A nanobody against a bacterial 2Fe-2S ferredoxin-type protein

A phenylalanine on a helix stood out as the only aromatic residue in a site otherwise made largely of charged and aliphatic side chains. It belonged to the target, a bacterial 2Fe-2S ferredoxin-type domain-containing protein. All structures and binding changes described here were computed, and none was measured at the bench.

Target sequence: MFENVLNFFIKKDKHFVANVVNANKTLKVRRGEKLLTAALENGIKWPHYCRVGSCGTCRCKLLEGKIRPLTDFGYVLGAEQLKEGYILACQSILKSEIKVELNFKQKRIRRTKI

Starting nanobody: EVQLQASGGGLVQPGGSLRLSCAASGIDLSFYTTSWYRQAPGKQREVVATIWVAGTTKYQDSVEGRFTISRDMAKNTVYLQMNSLKPEDTAVYFCNAESIYEDGDDYWGQGTQVTVSS

This is the structural model for those sequences.
């Protein structure tokens, strides 16, 4: 029992590395921390608006790695964006080291079109 | 029900080629990271090649330049082209589909035996 409690706290302090390859920047993302939160704390000017996964402004292309989504990204991202590997940084928990591509000038997704 | 059907294995001489296929049903591989693994007798299963949703590929050092992972999403199938085969490539080969968006989604195919022997 004590060993299981200690292992729980140790896992909470672990982190993964996120590499924003097109910006040549890396950042540490704590276990359970949202990717966007870590990026902003590290001074990366990551596009965002809603921060709750409804607008798509925080999207990036996942080139390598694994994340746990906190919401169904399909409510915001279209099927083609999902097949290109897009994720929402404001709603992503890292499960591995990742590499992403980020358009720093992107705007929110307008959902009134087909 | 999700199924991954690996095929294309066989007996081949050193220097030969084989093409493995992994056809999926029950899921759309366009949304998954797919990998080929291999396991030789008495050895741990090891990743050989991976292709991510975005199309990025990565290879184990020992097969890079000889093996090519690819996919045909119209056929919902992932391939492993294996050229310049060596006796060390002898193993059971498995395909795997893993979601990048959901923790714990992890599908495995049956293995297909590859034997490289003179």
């Amino acid at each position: 029992m004590f060993e299981n409690v200690l292992n729980f706290f140790i896992k909470k302090d672990k982190h993964f590395v996120a590499n924003v390859v097109n910006a040549n920047k890396t950042l540490k993302v704590r276990r359970g921390e949202k990717l966007l939160t870590a990026a902003l704390e590290n001074g990366i000017k990551w596009p965002h608006y809603c921060r709750v996964g409804s607008c798509g402004t925080c999207r990036c292309k996942l080139l390598e790695g694994k994340i746990r989504p906190l919401t169904d990204f399909g409510y915001v991202l279209g099927a083609e964006q999902l097949k290109e590997g897009y994720i929402l940084a404001c709603q992503s928990i890292l499960k591995s080291e990742i590499k992403v591509e980020l358009n720093f000038k992107q705007k929110r997704i307008r959902r009134t079109k087909i | 029900e999700v199924q991954l059907q690996a095929s294309g294995g066989g007996l081949v001489q050193p220097g030969g080629s084989l093409r493995l296929s992994c056809a999926a049903s029950g899921i759309d591989l366009s949304f998954y990271t797919t990998s080929w693994y291999r396991q030789a007798p008495g050895k741990q299963r090891e990743v050989v090649a991976t292709i991510w949703v975005a199309g990025t590929t990565k290879y184990q050092d020992s097969v890079e330049g000889r093996f090519t992972i690819s996919r045909d999403m119209a056929k919902n199938t992932v391939y492993l082209q294996m050229n310049s085969l060596k006796p060390e490539d002898t193993a059971v080969y498995f395909c795997n589909a893993e979601s990048i968006y959901e923790d714990g989604d992890d599908y495995w195919g049956q293995g297909t035996q590859v034997t490289v022997s003179s």

Numbering runs sequentially along each chain, with no antibody scheme. In the starting model, the nanobody's CDR1 lay against the target helix carrying L82 and K83, CDR2 covered strand residues K61, L63 and E64, and CDR3 ran along K66, I67 and P69 to reach the phenylalanine, F73. Each mutant was made from the current lead, initially this starting design, and compared with it.

V53W/E102R, written hereafter as V53→W/E102→R, changed a CDR2 valine resting on target K83 and G85 and a CDR3 glutamate that grazed K66 and I67. Predicted binding strength seemed level with the current lead, which was retained. The pose shifted: W53 hydrogen-bonded to the target's K83 backbone and R102 paired with D72, but binder A54 lost its packing and I100 its backbone bond to target I67. The gains and losses may have cancelled.

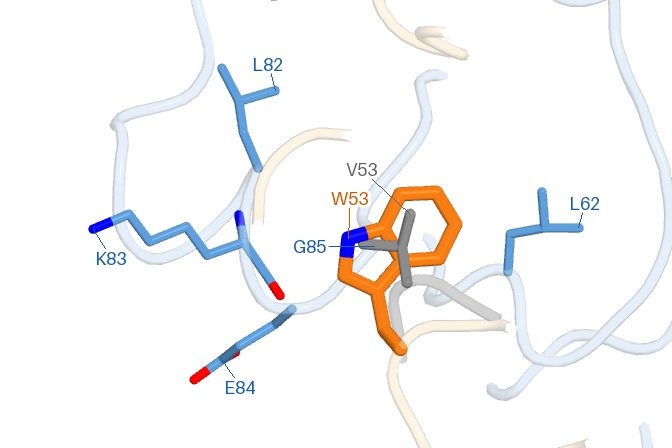
V53→W beside target K83, E84 and G85, with the old side chain gray, the new one orange and target residues blue. Only one of the repeated predictions is pictured each time, with dashes for its possible hydrogen bonds; the text goes by what most predictions agree on, which may be fewer bonds.

S30→R/A54→S replaced a CDR1 serine lying against target K83 and a CDR2 alanine seated on K61 and L63. This mutant's modelled binding was far weaker than the current lead's. It could not be placed reliably on the target, so contacts offered no explanation. A positive charge beside the lysine or a hydroxyl against the leucine could each have been responsible.

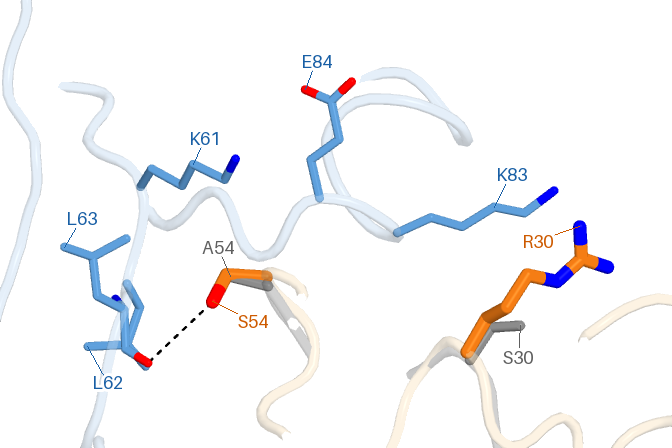
S30→R/A54→S with target K61, L63, K83 and E84.

In CDR3, S99→Y/Y101→D altered a serine that only brushed target K66 and the tyrosine covering I67, P69 and F73. Predicted affinity went down. Y99 found no consistent partner, and D101 kept only target P69. Losing an aromatic ring from a hydrophobic patch was the likeliest cause, despite added contacts from binder W52 and I100, although neither mutation was tested alone.

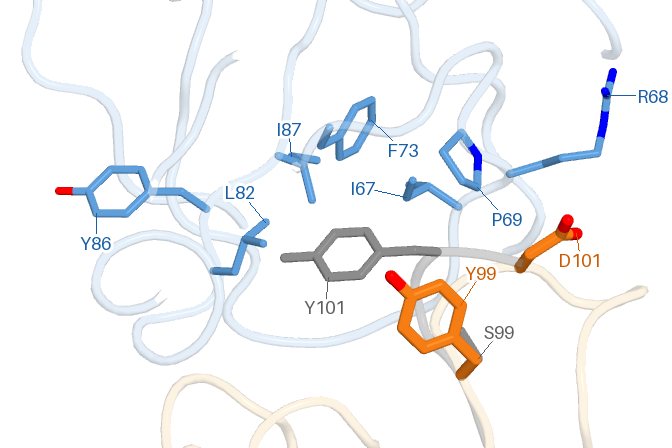
S99→Y/Y101→D with target I67, R68, P69 and F73.

K58→M/I100→L changed a CDR2 lysine at the fringe of target E64 and a CDR3 isoleucine that touched L62 and shared a backbone hydrogen bond with I67. Computed binding strength appeared to match the current lead's. L100 reproduced both interactions and M58 stayed peripheral, which probably explained the tie. Neither mutation was kept.

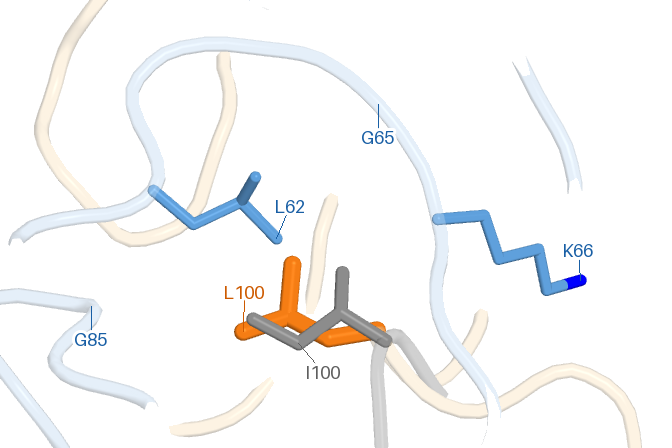
I100→L with target L62, G65, K66 and G85.

W52→F shrank the CDR2 aromatic side chain that lay over target L63 and E64. Binding was predicted to be on par with the current lead, and tryptophan stayed. F52 covered the same residues, suggesting that the larger ring system added little here.

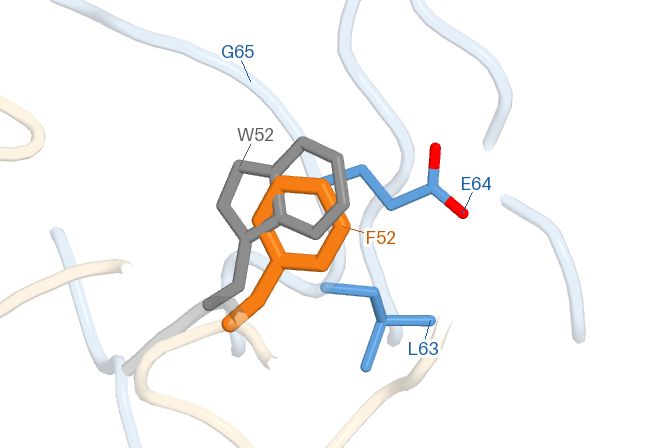
W52→F with target L63, E64 and G65.

S30→R/V53→G changed two binder residues that both leaned on target K83, the valine also reaching G85. Expected affinity dropped steeply, and no dependable binding pose emerged. Glycine would have removed the valine's packing while arginine brought a like charge toward K83, but their effects could not be separated.

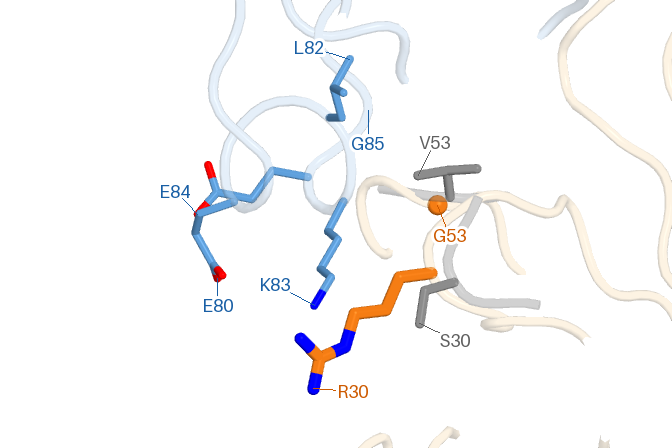
S30→R/V53→G with target L82, K83, E84 and G85.

K58→H replaced only the CDR2 lysine that skimmed target E64. Modelled binding strength seemed unchanged, and the current lead stood. H58 made no lasting contact, while binder E102 picked up a salt bridge to target R68. Together with the methionine mutant, this suggested that position 58 contributed little.

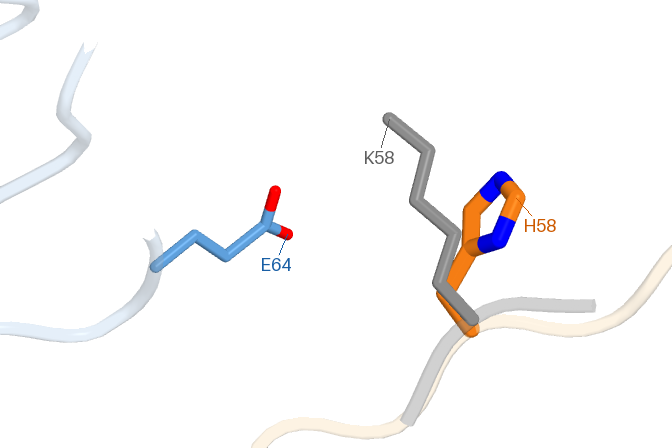
K58→H with target E64.

T56→R exchanged a CDR2 threonine that hydrogen-bonded to the target's L63 backbone and rested against E64. For this mutant, predicted binding was weaker than the current lead's. R56 touched both residues and formed a salt bridge with E64, but the backbone bond disappeared, as did the contact between binder Y101 and target F73. The new charge pair apparently did not repay those losses.

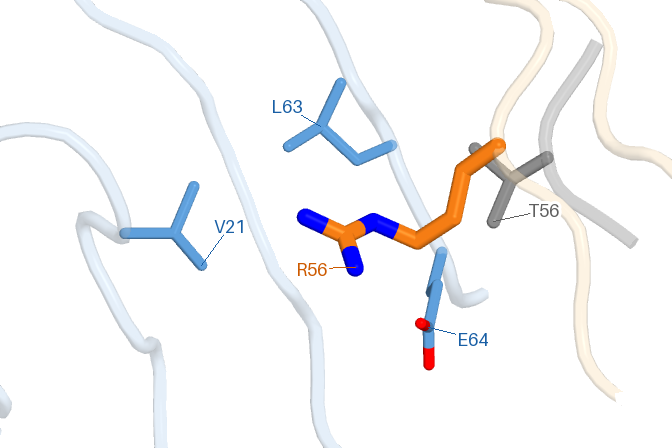
T56→R with target V21, L63 and E64.

In CDR1, D28→E/S30→Y lengthened an aspartate just within reach of target K83 and enlarged the serine lying against it. Computed affinity fell. E28 held no stable contact, and Y30 still met K83 without gaining another partner. The contacts did not make the cause clear.

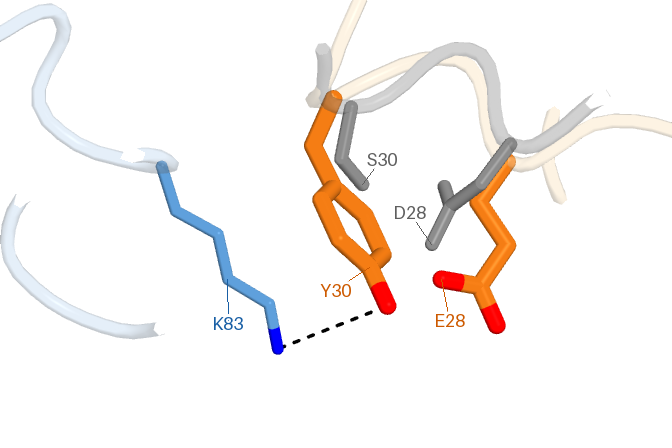
D28→E/S30→Y with target K83.

A54→E put an acidic side chain in place of the binder methyl group that sat on target K61 and L63. Predicted binding strength was far below the current lead's, and the complex had no trustworthy pose. Glutamate could in principle have paired with K61, but there was probably too little room for it.

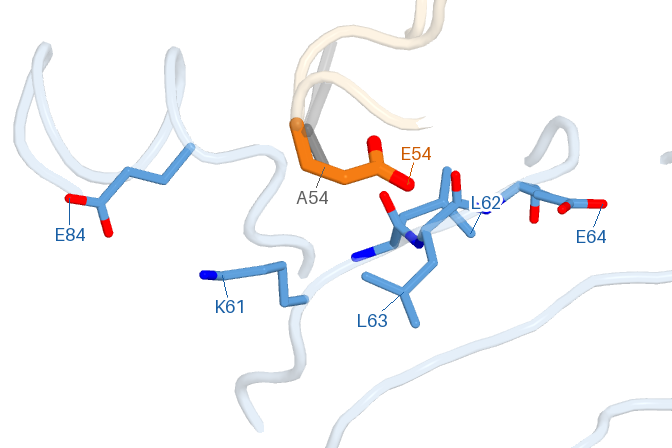
A54→E laid onto the earlier design's pose, with target K61, L63, E64 and E84.

A54→L gave the same position, facing target K61 and L63, a larger hydrophobic side chain. Its modelled binding was also much weaker than the current lead's, again without a settled pose. Since an acidic and a nonpolar replacement fared alike, size looked a better explanation than charge.

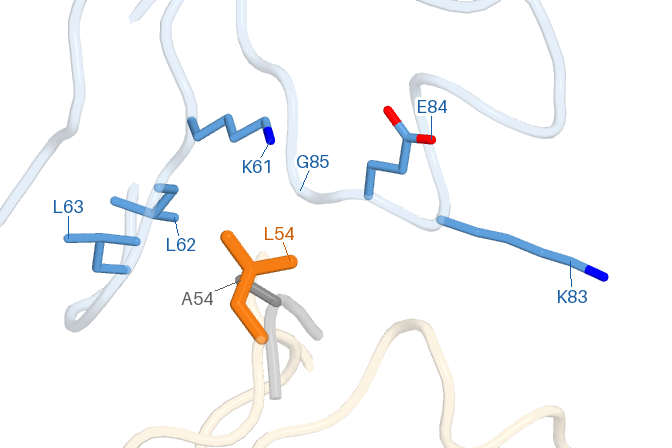
A54→L with target K61, L62, L63 and E84.

S30→Y changed the CDR1 serine against target K83, this time alone. Predicted affinity was down. Y30 still lay on the lysine, so no lost contact accounted for the decline, though the ring may have fitted awkwardly against the helix. This mutation could have been enough to explain the earlier D28→E/S30→Y result.

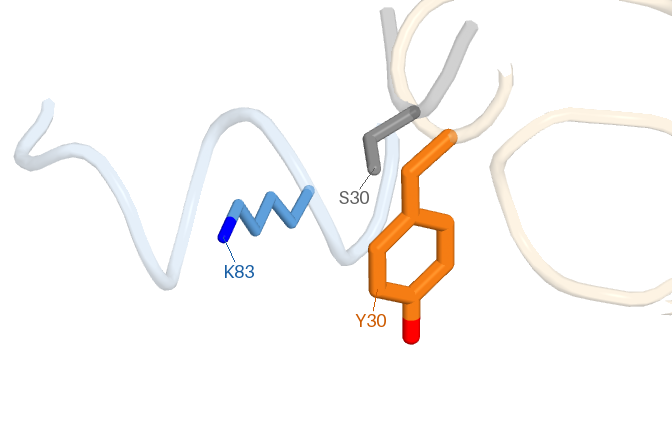
S30→Y with target K83.

W52→T swapped the CDR2 tryptophan over target L63 and E64 for a small polar residue. Computed binding strength seemed level with the current lead, so the mutation was not adopted. T52 hydrogen-bonded to the target's L63 backbone, and binder K58 settled against E64. These contacts may have made up for the missing ring.

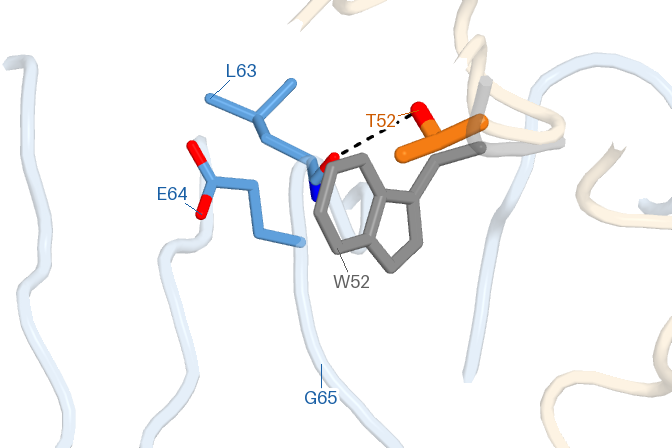
W52→T with target L63, E64 and G65.

I100→P replaced the CDR3 isoleucine whose side chain met target L62 and whose backbone bonded to I67. This mutant was predicted to bind more strongly, and it became the current lead. P100 gave up the L62 contact but kept the hydrogen bond, which proline can accept through its carbonyl. Nearby, binder E102 now engaged the target closely. Proline restricts backbone motion and may have held the loop in a shape suited to the target strand, as the more flexible leucine would not have done.

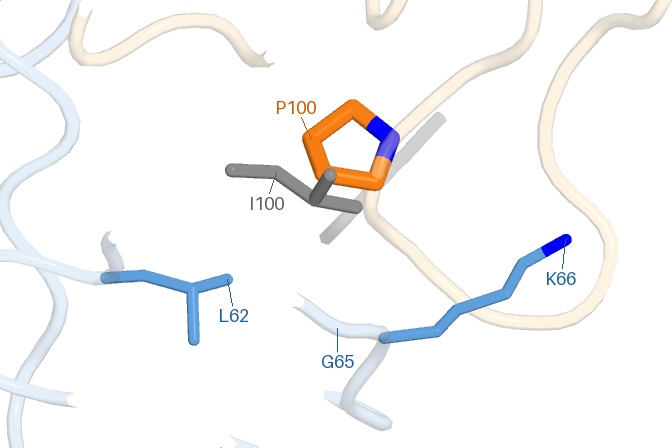
I100→P with target L62, G65 and K66.

With P100 carried forward, S30→R/V53→I changed the binder serine on target K83 and the valine on K83 and G85. Expected affinity fell sharply. I53 preserved the valine's contacts, whereas R30 placed its positive charge close to K83. Repulsion was a plausible cause, consistent with the large predicted loss in every mutant containing R30, although that mutation was never isolated.

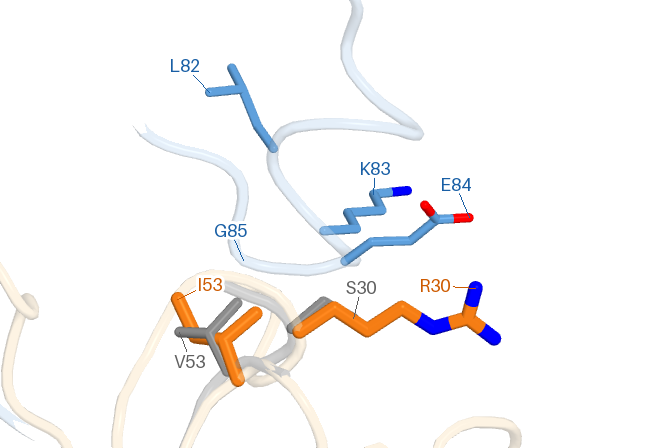
S30→R/V53→I with target L82, K83, E84 and G85.

E102→D shortened a CDR3 glutamate that, in the current lead, bonded backbone to backbone with target I67, lay against R68 and K95, and formed a salt bridge with K95. Predicted binding strength appeared about the same, and glutamate was retained. D102 kept those interactions and added a salt bridge to R68. Either acid seemed to suit this basic patch.

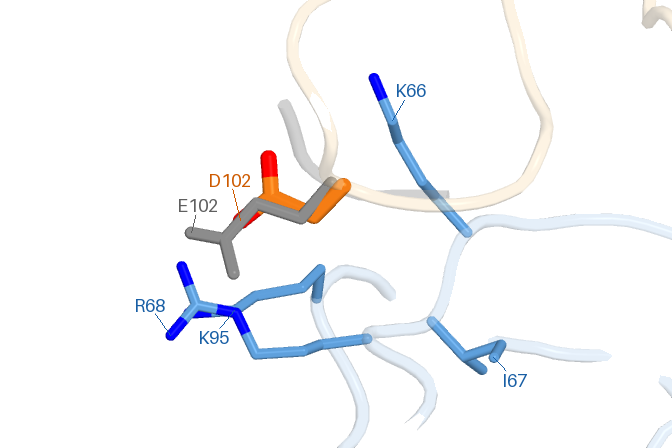
E102→D with target K66, I67, R68 and K95.

A54→H introduced an imidazole ring at the CDR2 alanine seated on target K61 and L63. In the model, this mutant bound far more weakly than the current lead. H54 still touched both residues and also reached target E84, so the contacts alone did not explain the loss. Crowding seemed likely, as with glutamate and leucine.

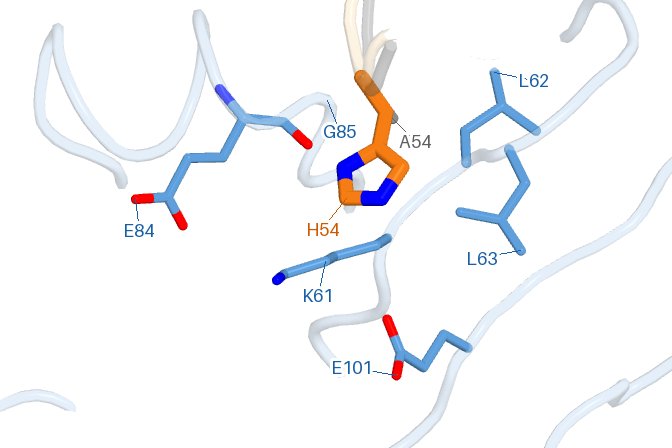
A54→H with target K61, L63, E84 and G85.

F31→Y/D103→G added a hydroxyl to the CDR1 ring resting on target L82 and K83 and removed a CDR3 side chain that had no regular partner. Predicted affinity went up, and the mutant became the current lead. Y31 kept the same packing and G103 made no steady contact, leaving the gain unexplained at those positions. Tyrosine may have suited the partly polar helix surface, or glycine may have eased the CDR3 turn, but neither could be credited alone.

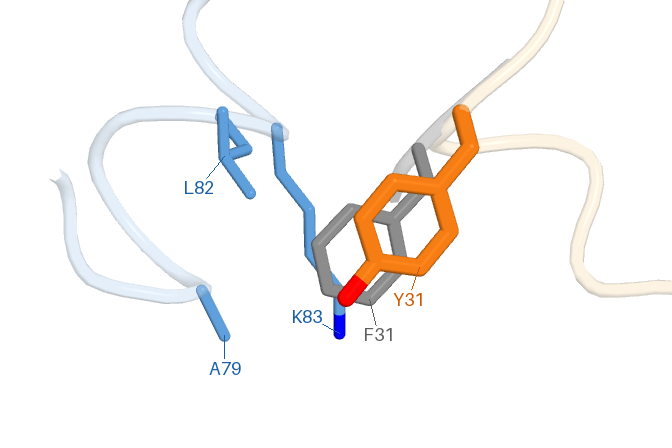
F31→Y with target A79, L82 and K83.

The best design overall carried F31→Y/I100→P/D103→G and was predicted to bind far better than the starting nanobody. Its confidently modelled interface included salt bridges from binder D28 to target K83, from E98 to K66, and from E102 to R68 and K95.

Final sequence: EVQLQASGGGLVQPGGSLRLSCAASGIDLSYYTTSWYRQAPGKQREVVATIWVAGTTKYQDSVEGRFTISRDMAKNTVYLQMNSLKPEDTAVYFCNAESPYEGGDDYWGQGTQVTVSS

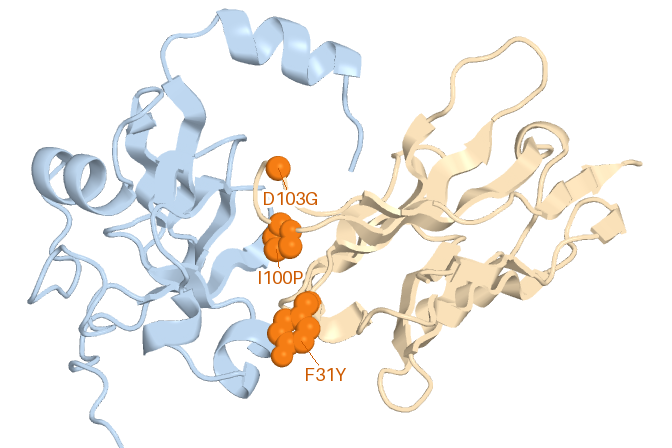
The whole final complex, with the target pale blue, the binder pale orange and the side chains that differ from the start as orange spheres.

Taken together, the predictions favored a binder whose CDR3 paired with the target backbone at I67, with proline at 100, tyrosine at 101 over target I67, P69 and F73, and either acid at 102 facing R68 and K95. Glycine at binder 103 and tyrosine at 31, the latter against target L82 and K83, were supported only as a pair. In CDR2, the models preferred a small alanine at 54 and a threonine at 56 bonded to the target's L63 backbone. Binder positions 52 and 58 were tolerant, and valine sufficed at 53.

The predictions argued against larger side chains at binder position 54, tyrosine in place of serine at 30, and arginine at 56. On the evidence of paired mutations only, they also disfavored arginine at 30 and aspartate at 101. An added salt bridge was no guarantee of higher predicted affinity, and close fit and intact backbone hydrogen bonds appeared to be the safer guide.